Redesigning an antibody Fv against ribonuclease P protein

The target was the protein component of ribonuclease P from Betaproteobacteria, part of the enzyme that trims the 5′ ends of precursor tRNAs.

Target sequence: MDVLNPENLDFSFPDKRRLHAAAEFSQVFAARRVLRGSFFNLHYLAVRPTALPAGIGARIGLVVAKKLARRAVQRNLLKRLAREAFRHAHGGLPPYDLVLRLSRPVAGSLQAETRHAWRADIDQLLGRLAGLAQRQGQN

Starting antibody Fv: VH: QVQLQESGPGLVKPSQTLSLTCTVSAYSISDGDFWNWIRQHPGKGLEWIGYINFVGITNYNPSLKSRVTISRDTSKNQFSLKLSSVTAADTAVYYCARIDVGKGNESWGQGTTLTVSS VL: DIQMTQSPSSLSASVGDRVTITCRASQNIGDYLAWYQQKPGKVPKPLIYSASNLYSGVPSRFSGSGSGTDFTLTISSLQPEDVATYFCHQVYLGTETFGAGTKLELK

The two are predicted to dock like this:
Amino acid sequence: MDVLNPENLDFSFPDKRRLHAAAEFSQVFAARRVLRGSFFNLHYLAVRPTALPAGIGARIGLVVAKKLARRAVQRNLLKRLAREAFRHAHGGLPPYDLVLRLSRPVAGSLQAETRHAWRADIDQLLGRLAGLAQRQGQN
Amino acid sequence: QVQLQESGPGLVKPSQTLSLTCTVSAYSISDGDFWNWIRQHPGKGLEWIGYINFVGITNYNPSLKSRVTISRDTSKNQFSLKLSSVTAADTAVYYCARIDVGKGNESWGQGTTLTVSS
Amino acid sequence: DIQMTQSPSSLSASVGDRVTITCRASQNIGDYLAWYQQKPGKVPKPLIYSASNLYSGVPSRFSGSGSGTDFTLTISSLQPEDVATYFCHQVYLGTETFGAGTKLELK
Repeated sequence: MDVLNPENLDFSFPDKRRLHAAAEFSQVFAARRVLRGSFFNLHYLAVRPTALPAGIGARIGLVVAKKLARRAVQRNLLKRLAREAFRHAHGGLPPYDLVLRLSRPVAGSLQAETRHAWRADIDQLLGRLAGLAQRQGQN
Repeated sequence: QVQLQESGPGLVKPSQTLSLTCTVSAYSISDGDFWNWIRQHPGKGLEWIGYINFVGITNYNPSLKSRVTISRDTSKNQFSLKLSSVTAADTAVYYCARIDVGKGNESWGQGTTLTVSS
Repeated sequence: DIQMTQSPSSLSASVGDRVTITCRASQNIGDYLAWYQQKPGKVPKPLIYSASNLYSGVPSRFSGSGSGTDFTLTISSLQPEDVATYFCHQVYLGTETFGAGTKLELK
């Protein structure tokens, strides 16, 4: 299916759990907090300057520079892996704003081993964030 | 070791645009951190001008925002300051600086003096 | 915008004295505060990041404390080479502000 149509992008991934505006991304980066992985860095903002409705929980944005993932199929695959990993982890995540950012060029091949390594890196970053928040904000 | 070096003209006439460039070595400006311009007027304290971050997002001192543009050239690993409509009040030492969140690695250029004079 | 009030503006002390310099933010900035030392004619030198963490190569007589709105730089036993101007610097969420500075002189 064509993933370039945003209206079809995520029926299982609520729009309210995504970062959309440039200002939201800017605030997460300006928090200057990052967990570094093998392929991705996870930036996080623990205390939102503007309150959100109760029950929103964690929100995520994705940054994939075109020079690091030149083909649209690569970028769309990364988006899908990130959203799936986030959806599965969401109930255990603190109510932070997150930006997952690709930090390494991707290989030209989209082999299963590469996709498994990307997904594993995202999972470990989200797990580390949950662990960090548990140590700081138990309750 | 990350090193930053300012370059620019040293002397600029009133009403012209100041243009300074910071060249960064040993670290890609697109990999992380915040790439800042800071100035110091003669005998005064430090004034933050603005930054461009590792994804190209800029933020500026509100008092200067209408005259400031910060940009980058990732292929040359440089970031630049343009300050328009300069007056004698813009005479200062200008620094570029890297701020690394989480590690406390900060790197400053040695500064370049800019004089605004007829 | 976030205002940083630094005090005192100047101070004289003797070798061996404990020196305390403070900064107060106009709003909660968490631990997003740094301290700098600047000697005449020199580039500012970072001392402290994240309110309390010592930058590599900085003598252990320097320490930082505080969070939220009230921050302190302490020199436990003043040395002659510590004569300088000291600045705090807030980096909370987008814009940045320096304190006005504290000139430290030897008595």

The site comprised a helical face (A22, F25, S26, Q27, F29, A30, A31), neighbouring strands (R33, V34, R36, N41, H43, L45, R101) and loops (R32, A46 to P49, S103). It mixed nonpolar surface with several arginines. Numbering is sequential along each chain, so antibody positions follow no standard scheme. Antibody residues are labelled heavy-chain or light-chain, and the others belong to the target. All structures and binding outcomes here were computed, and none was tested by experiment.

In the starting model, heavy-chain F34, F54, V55 and I57 surrounded target F29. Light-chain D31 and E96 formed salt bridges with R33 and R32, respectively, while light-chain Y32 and L93 lay against A31.

Round 1. Heavy-chain V101I + light-chain G94A lowered predicted affinity. In CDR-H3, isoleucine only brushed target R32, as valine had. In CDR-L3, alanine kept the glycine's faint contact with A30 and just reached S26. The extra carbons thus bought no real packing, though the contacts did not explain the decline. The starting design was kept.

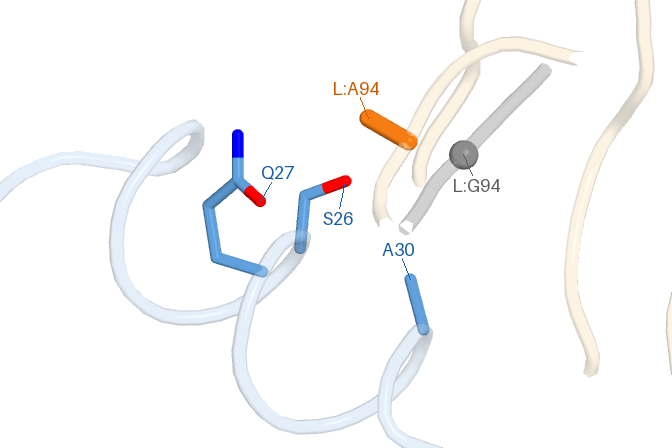
Light-chain G94A near target S26, Q27 and A30, with the old side chain in gray, the new one in orange and target residues in blue. Throughout, dashed lines are the polar contacts of just the one model drawn; the description keeps to bonds found in a majority of the models.

Round 2. Heavy-chain F34I + Y51F was predicted to weaken binding severely. The CDR-H1 phenylalanine had rested on target F29, A30 and R32, while the CDR-H2 tyrosine had grazed A30 and R32. The variant could not be placed reliably on the target. Losing a broad aromatic face was a plausible cause, but the missing tyrosine hydroxyl may also have mattered. Both changes were discarded.

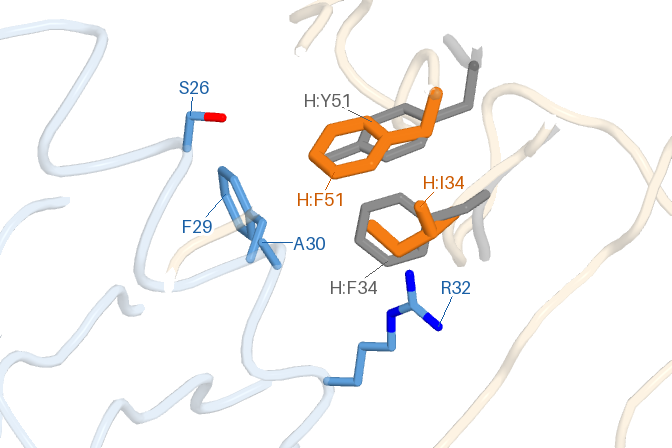
Heavy-chain F34I + Y51F with target S26, F29, A30 and R32.

Round 3. With heavy-chain Y51V + D100E + light-chain Y32D, predicted affinity fell steeply. Light-chain Y32, in CDR-L1, had covered target A31 and R33 and hydrogen-bonded to the A31 backbone. Heavy-chain Y51 had made only marginal contact, and heavy-chain D100, in CDR-H3, none that persisted. No dependable model of the complex emerged. Aspartate might seem a match for R33, but it lacks the ring and reach of tyrosine, which may have been the greater loss. None of the changes was retained.

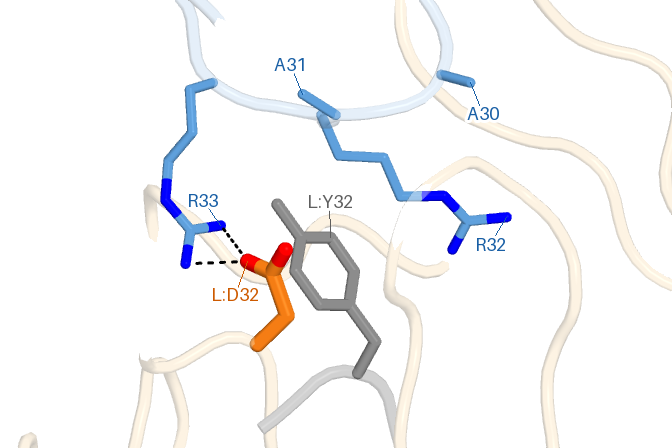
Light-chain Y32D beside target A30, A31, R32 and R33.

Round 4. Heavy-chain G102L was predicted to strengthen binding. Glycine at this CDR-H3 position had scarcely reached target R32, whereas leucine packed against both R32 and R33. Arginine has a nonpolar stretch below its charged tip, and covering it probably outweighed the accompanying loss of packing between light-chain Y32 and R33. This became the best design so far.

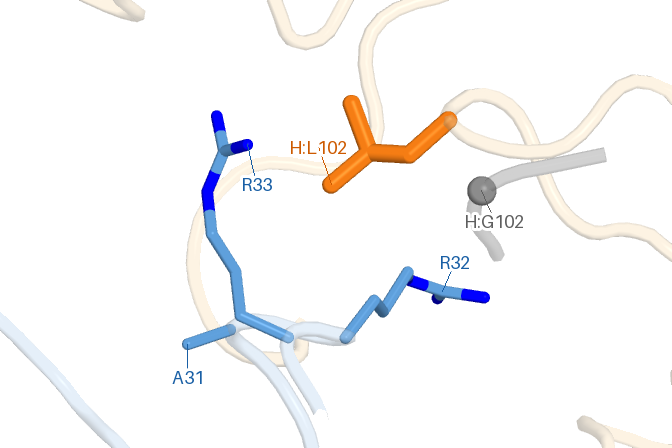
Heavy-chain G102L with target A31, R32 and R33, the old binder overlaid on the new pose.

Round 5. Predicted affinity rose again with heavy-chain I57M + light-chain G30S. In CDR-H2, isoleucine had by now been lying along target F25, S26 and F29. Methionine kept those contacts and extended to A22, its longer, flexible side chain apparently suiting the helical face. Neither glycine nor serine at the CDR-L1 position contacted the target consistently. Methionine was the likelier contributor, although it was not tested alone. Both changes were carried forward.

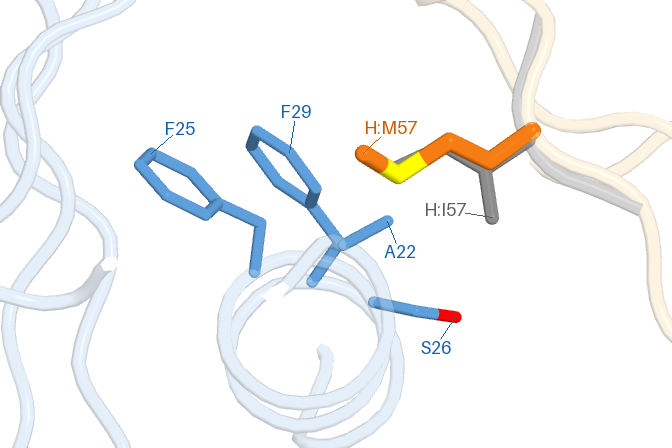
Heavy-chain I57M along target A22, F25, S26 and F29.

Round 6. Heavy-chain G32A + G104Q + light-chain V91Y was predicted to boost binding. Neither glycine had made steady contact, but the CDR-H1 alanine now grazed target H43 and R101, and the CDR-H3 glutamine grazed R32. In CDR-L3, tyrosine packed against R32 as valine had, offering a flat ring of the kind that suits arginine.

The antibody also shifted on the target. Heavy-chain D31 replaced heavy-chain S30 in a backbone hydrogen bond to R101 and packed against S103, while heavy-chain N59 gained a hydrogen bond to S26. Heavy-chain F34 lost its packing on R32, and heavy-chain M57 its packing on F25. The benefit could not be assigned to any one change, and all three joined the best design so far.

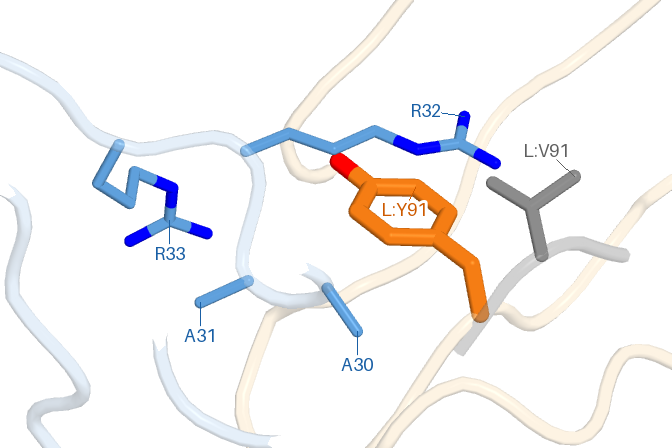
Light-chain V91Y with target A30, A31, R32 and R33.

Round 7. Heavy-chain N53Y + light-chain Y32K sharply diminished predicted binding. Light-chain Y32 now lay against target A31, R33 and L45 and hydrogen-bonded to the A46 backbone. Lysine retained only the A31 packing, bonded to that residue's backbone instead, and brought a positive charge close to R33. In CDR-H2, the new tyrosine packed against F29, which asparagine had only skimmed, but heavy-chain M57 lost S26 and F29. Charge repulsion and crowding at the helix were both possible causes, and the pair was dropped.

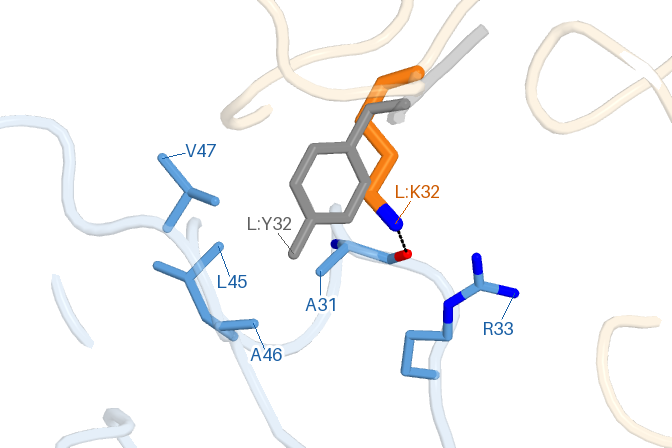
Light-chain Y32K near target A31, R33, L45, A46 and V47.

Round 8. Heavy-chain L102G, a return to the original residue, was predicted to weaken binding. In the shifted pose, leucine had packed against target V34 and R36, which glycine hardly reached. Heavy-chain K103 moved against the like-charged R32, heavy-chain D31 lost its backbone bond to R101, and heavy-chain F54 left H43. Together with round 4, this suggested that a side chain here helped seat the antibody in either pose. Leucine stayed.

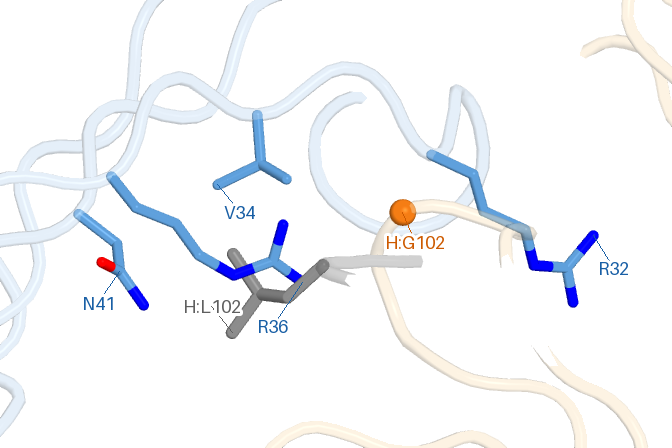
Heavy-chain L102G with target R32, V34, R36 and N41.

Round 9. Heavy-chain I99E + V101W left predicted affinity about the same. Both positions lay in CDR-H3. Glutamate turned a glancing contact with target R32 into a salt bridge, and tryptophan spread over V34, R36 and H43, where valine had covered R32 and V34. Heavy-chain S30 gained hydrogen bonds to K67 and R101, but heavy-chain L102 lost its packing on R36 and light-chain S30 came away from V47. Gains and losses may have cancelled, and the best design so far was unchanged.

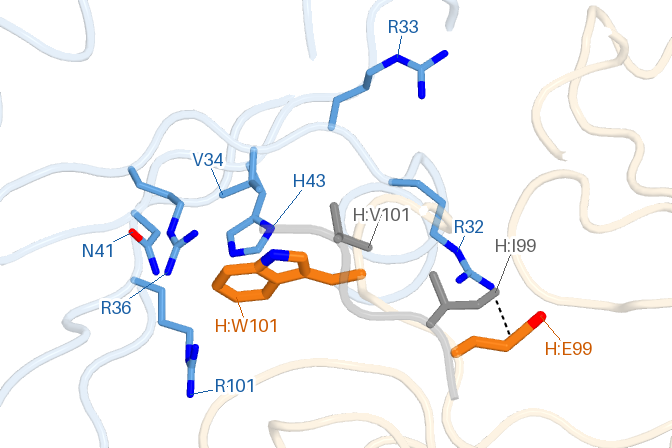
Heavy-chain I99E + V101W with target R32, R33, V34, R36, N41, H43 and R101.

Round 10. Predicted affinity fell with heavy-chain L102E + Q104D. Glutamate gave up the leucine's packing on target V34 and R36 and only brushed the latter, while aspartate lost the glutamine's slight contact with R32. Neither acid formed a salt bridge. Light-chain Y32 and S50 also lost their hydrogen bonds to A46 and R33, respectively. Negative charge merely near these arginines seemed a poor substitute for nonpolar contact, and neither change was kept.

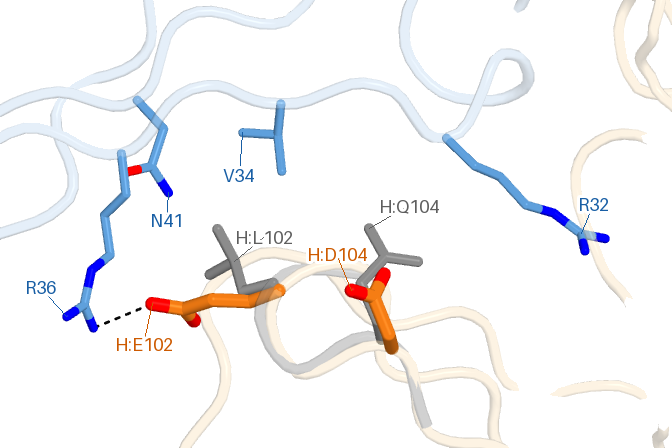
Heavy-chain L102E + Q104D near target R32, V34, R36 and N41.

Round 11. Light-chain Y32F + Y91R was predicted to diminish binding. Phenylalanine stayed against target A31 and R33 but lost L45 and, having no hydroxyl, the bond to the A46 backbone. Arginine still packed against R32, as tyrosine had, but put two positive charges together. Light-chain S30 and Y92 also lost contacts with V47. Either the looser hold on this loop or the repulsion could have been responsible. Both tyrosines remained.

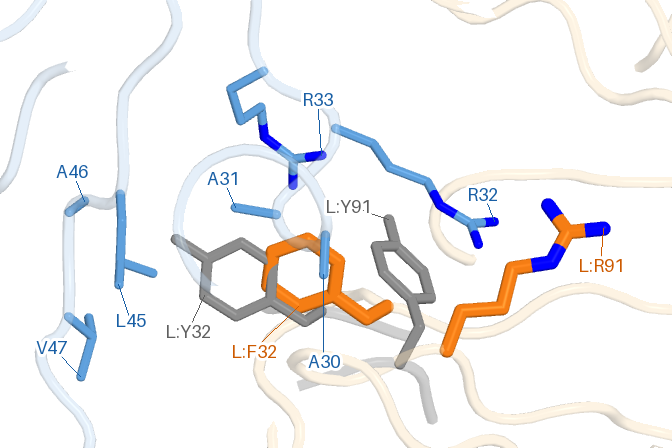
Light-chain Y32F + Y91R with target A30, A31, R32, R33, L45, A46 and V47.

Round 12. Heavy-chain D31K + F34G + L102I brought a large fall in predicted affinity. The CDR-H1 aspartate had formed a salt bridge with target R101, the phenylalanine had covered F29 and A30, and the leucine had covered V34 and R36. The variant had no trustworthy bound position. Reversing the charge beside R101 and removing the ring seemed likelier causes than the mild isoleucine substitution, but their effects could not be separated. All three were set aside.

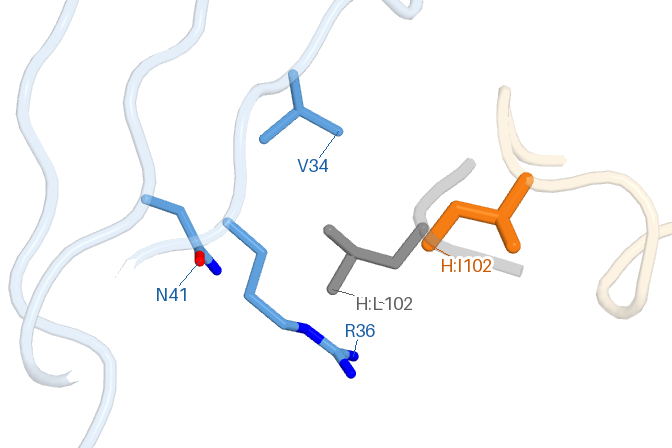
Heavy-chain L102I near target V34, R36 and N41, the variant overlaid on the earlier design's pose.

Round 13. Under heavy-chain L102V, predicted affinity held roughly steady. The shorter valine touched target V34 and R36 only lightly, where leucine had packed. Heavy-chain D31 left S103 but gained a salt bridge to R36 and a hydrogen bond to N41, perhaps compensating. The position therefore seemed to tolerate a smaller nonpolar side chain, though glycine had fared worse. With no clear gain, leucine was retained.

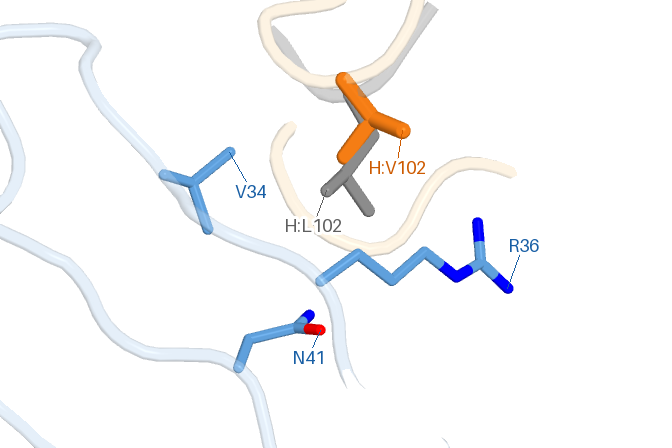
Heavy-chain L102V with target V34, R36 and N41.

Round 14. Light-chain L93F was predicted to weaken binding. In CDR-L3, leucine had packed against target Q27, L45 and P49, and phenylalanine kept only L45 and P49. Heavy-chain D31 gained a bond to N41, but light-chain Y32 lost L45, and light-chain Y32 and Y92 lost their hydrogen bonds to the A46 and V47 backbone. The larger, rigid ring probably disturbed its neighbours' fit against this loop. The change was not adopted.

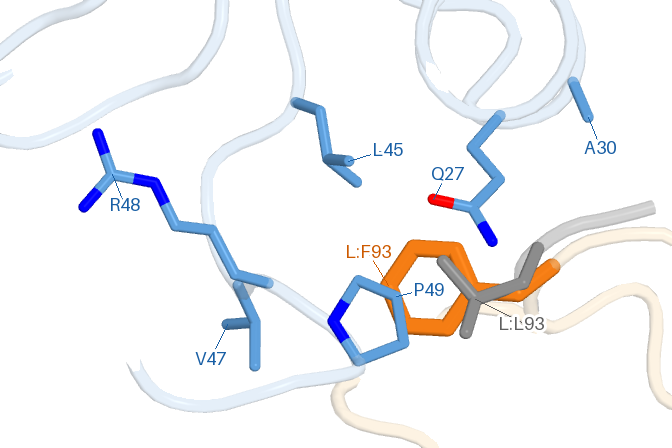
Light-chain L93F among target Q27, A30, L45, V47, R48 and P49.

The best design overall was that of round 6, carrying heavy-chain G32A + I57M + G102L + G104Q and light-chain G30S + V91Y. Its interface was modelled with confidence, and it was predicted to bind far more strongly than the starting design.

Final sequence: VH: QVQLQESGPGLVKPSQTLSLTCTVSAYSISDADFWNWIRQHPGKGLEWIGYINFVGMTNYNPSLKSRVTISRDTSKNQFSLKLSSVTAADTAVYYCARIDVLKQNESWGQGTTLTVSS VL: DIQMTQSPSSLSASVGDRVTITCRASQNISDYLAWYQQKPGKVPKPLIYSASNLYSGVPSRFSGSGSGTDFTLTISSLQPEDVATYFCHQYYLGTETFGAGTKLELK

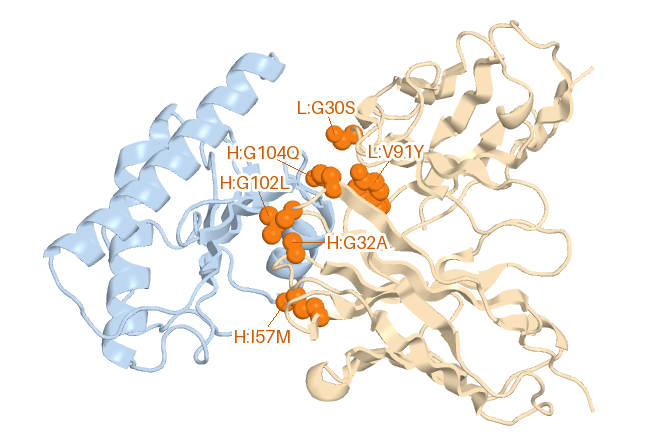
The whole final complex, with the target in pale blue, the antibody in pale orange and side chains that differ from the start as orange spheres.

For this target, the predictions favored broad nonpolar coverage supported by well-placed polar partners. On the helix, that meant aromatic heavy-chain F34 and F54 around F29, with flexible heavy-chain M57 reaching A22. Beside V34 and R36, heavy-chain position 102 favored a nonpolar side chain, leucine or valine, over glycine. Around L45 to P49, the favored arrangement was leucine at light-chain 93, with light-chain Y32 and Y92 hydrogen-bonding to the target backbone. The arginines were met by acids that reached them directly: heavy-chain D31 at R101, light-chain D31 at R33 and light-chain E96 at R32, where light-chain Y91 also packed.

The predictions disfavored a bulkier ring at light-chain 93. They also went against variants that replaced heavy-chain F34 or light-chain Y32, put positive charge beside the arginines, or traded packing for unpaired acids, although those lessons came from combined changes and were less certain.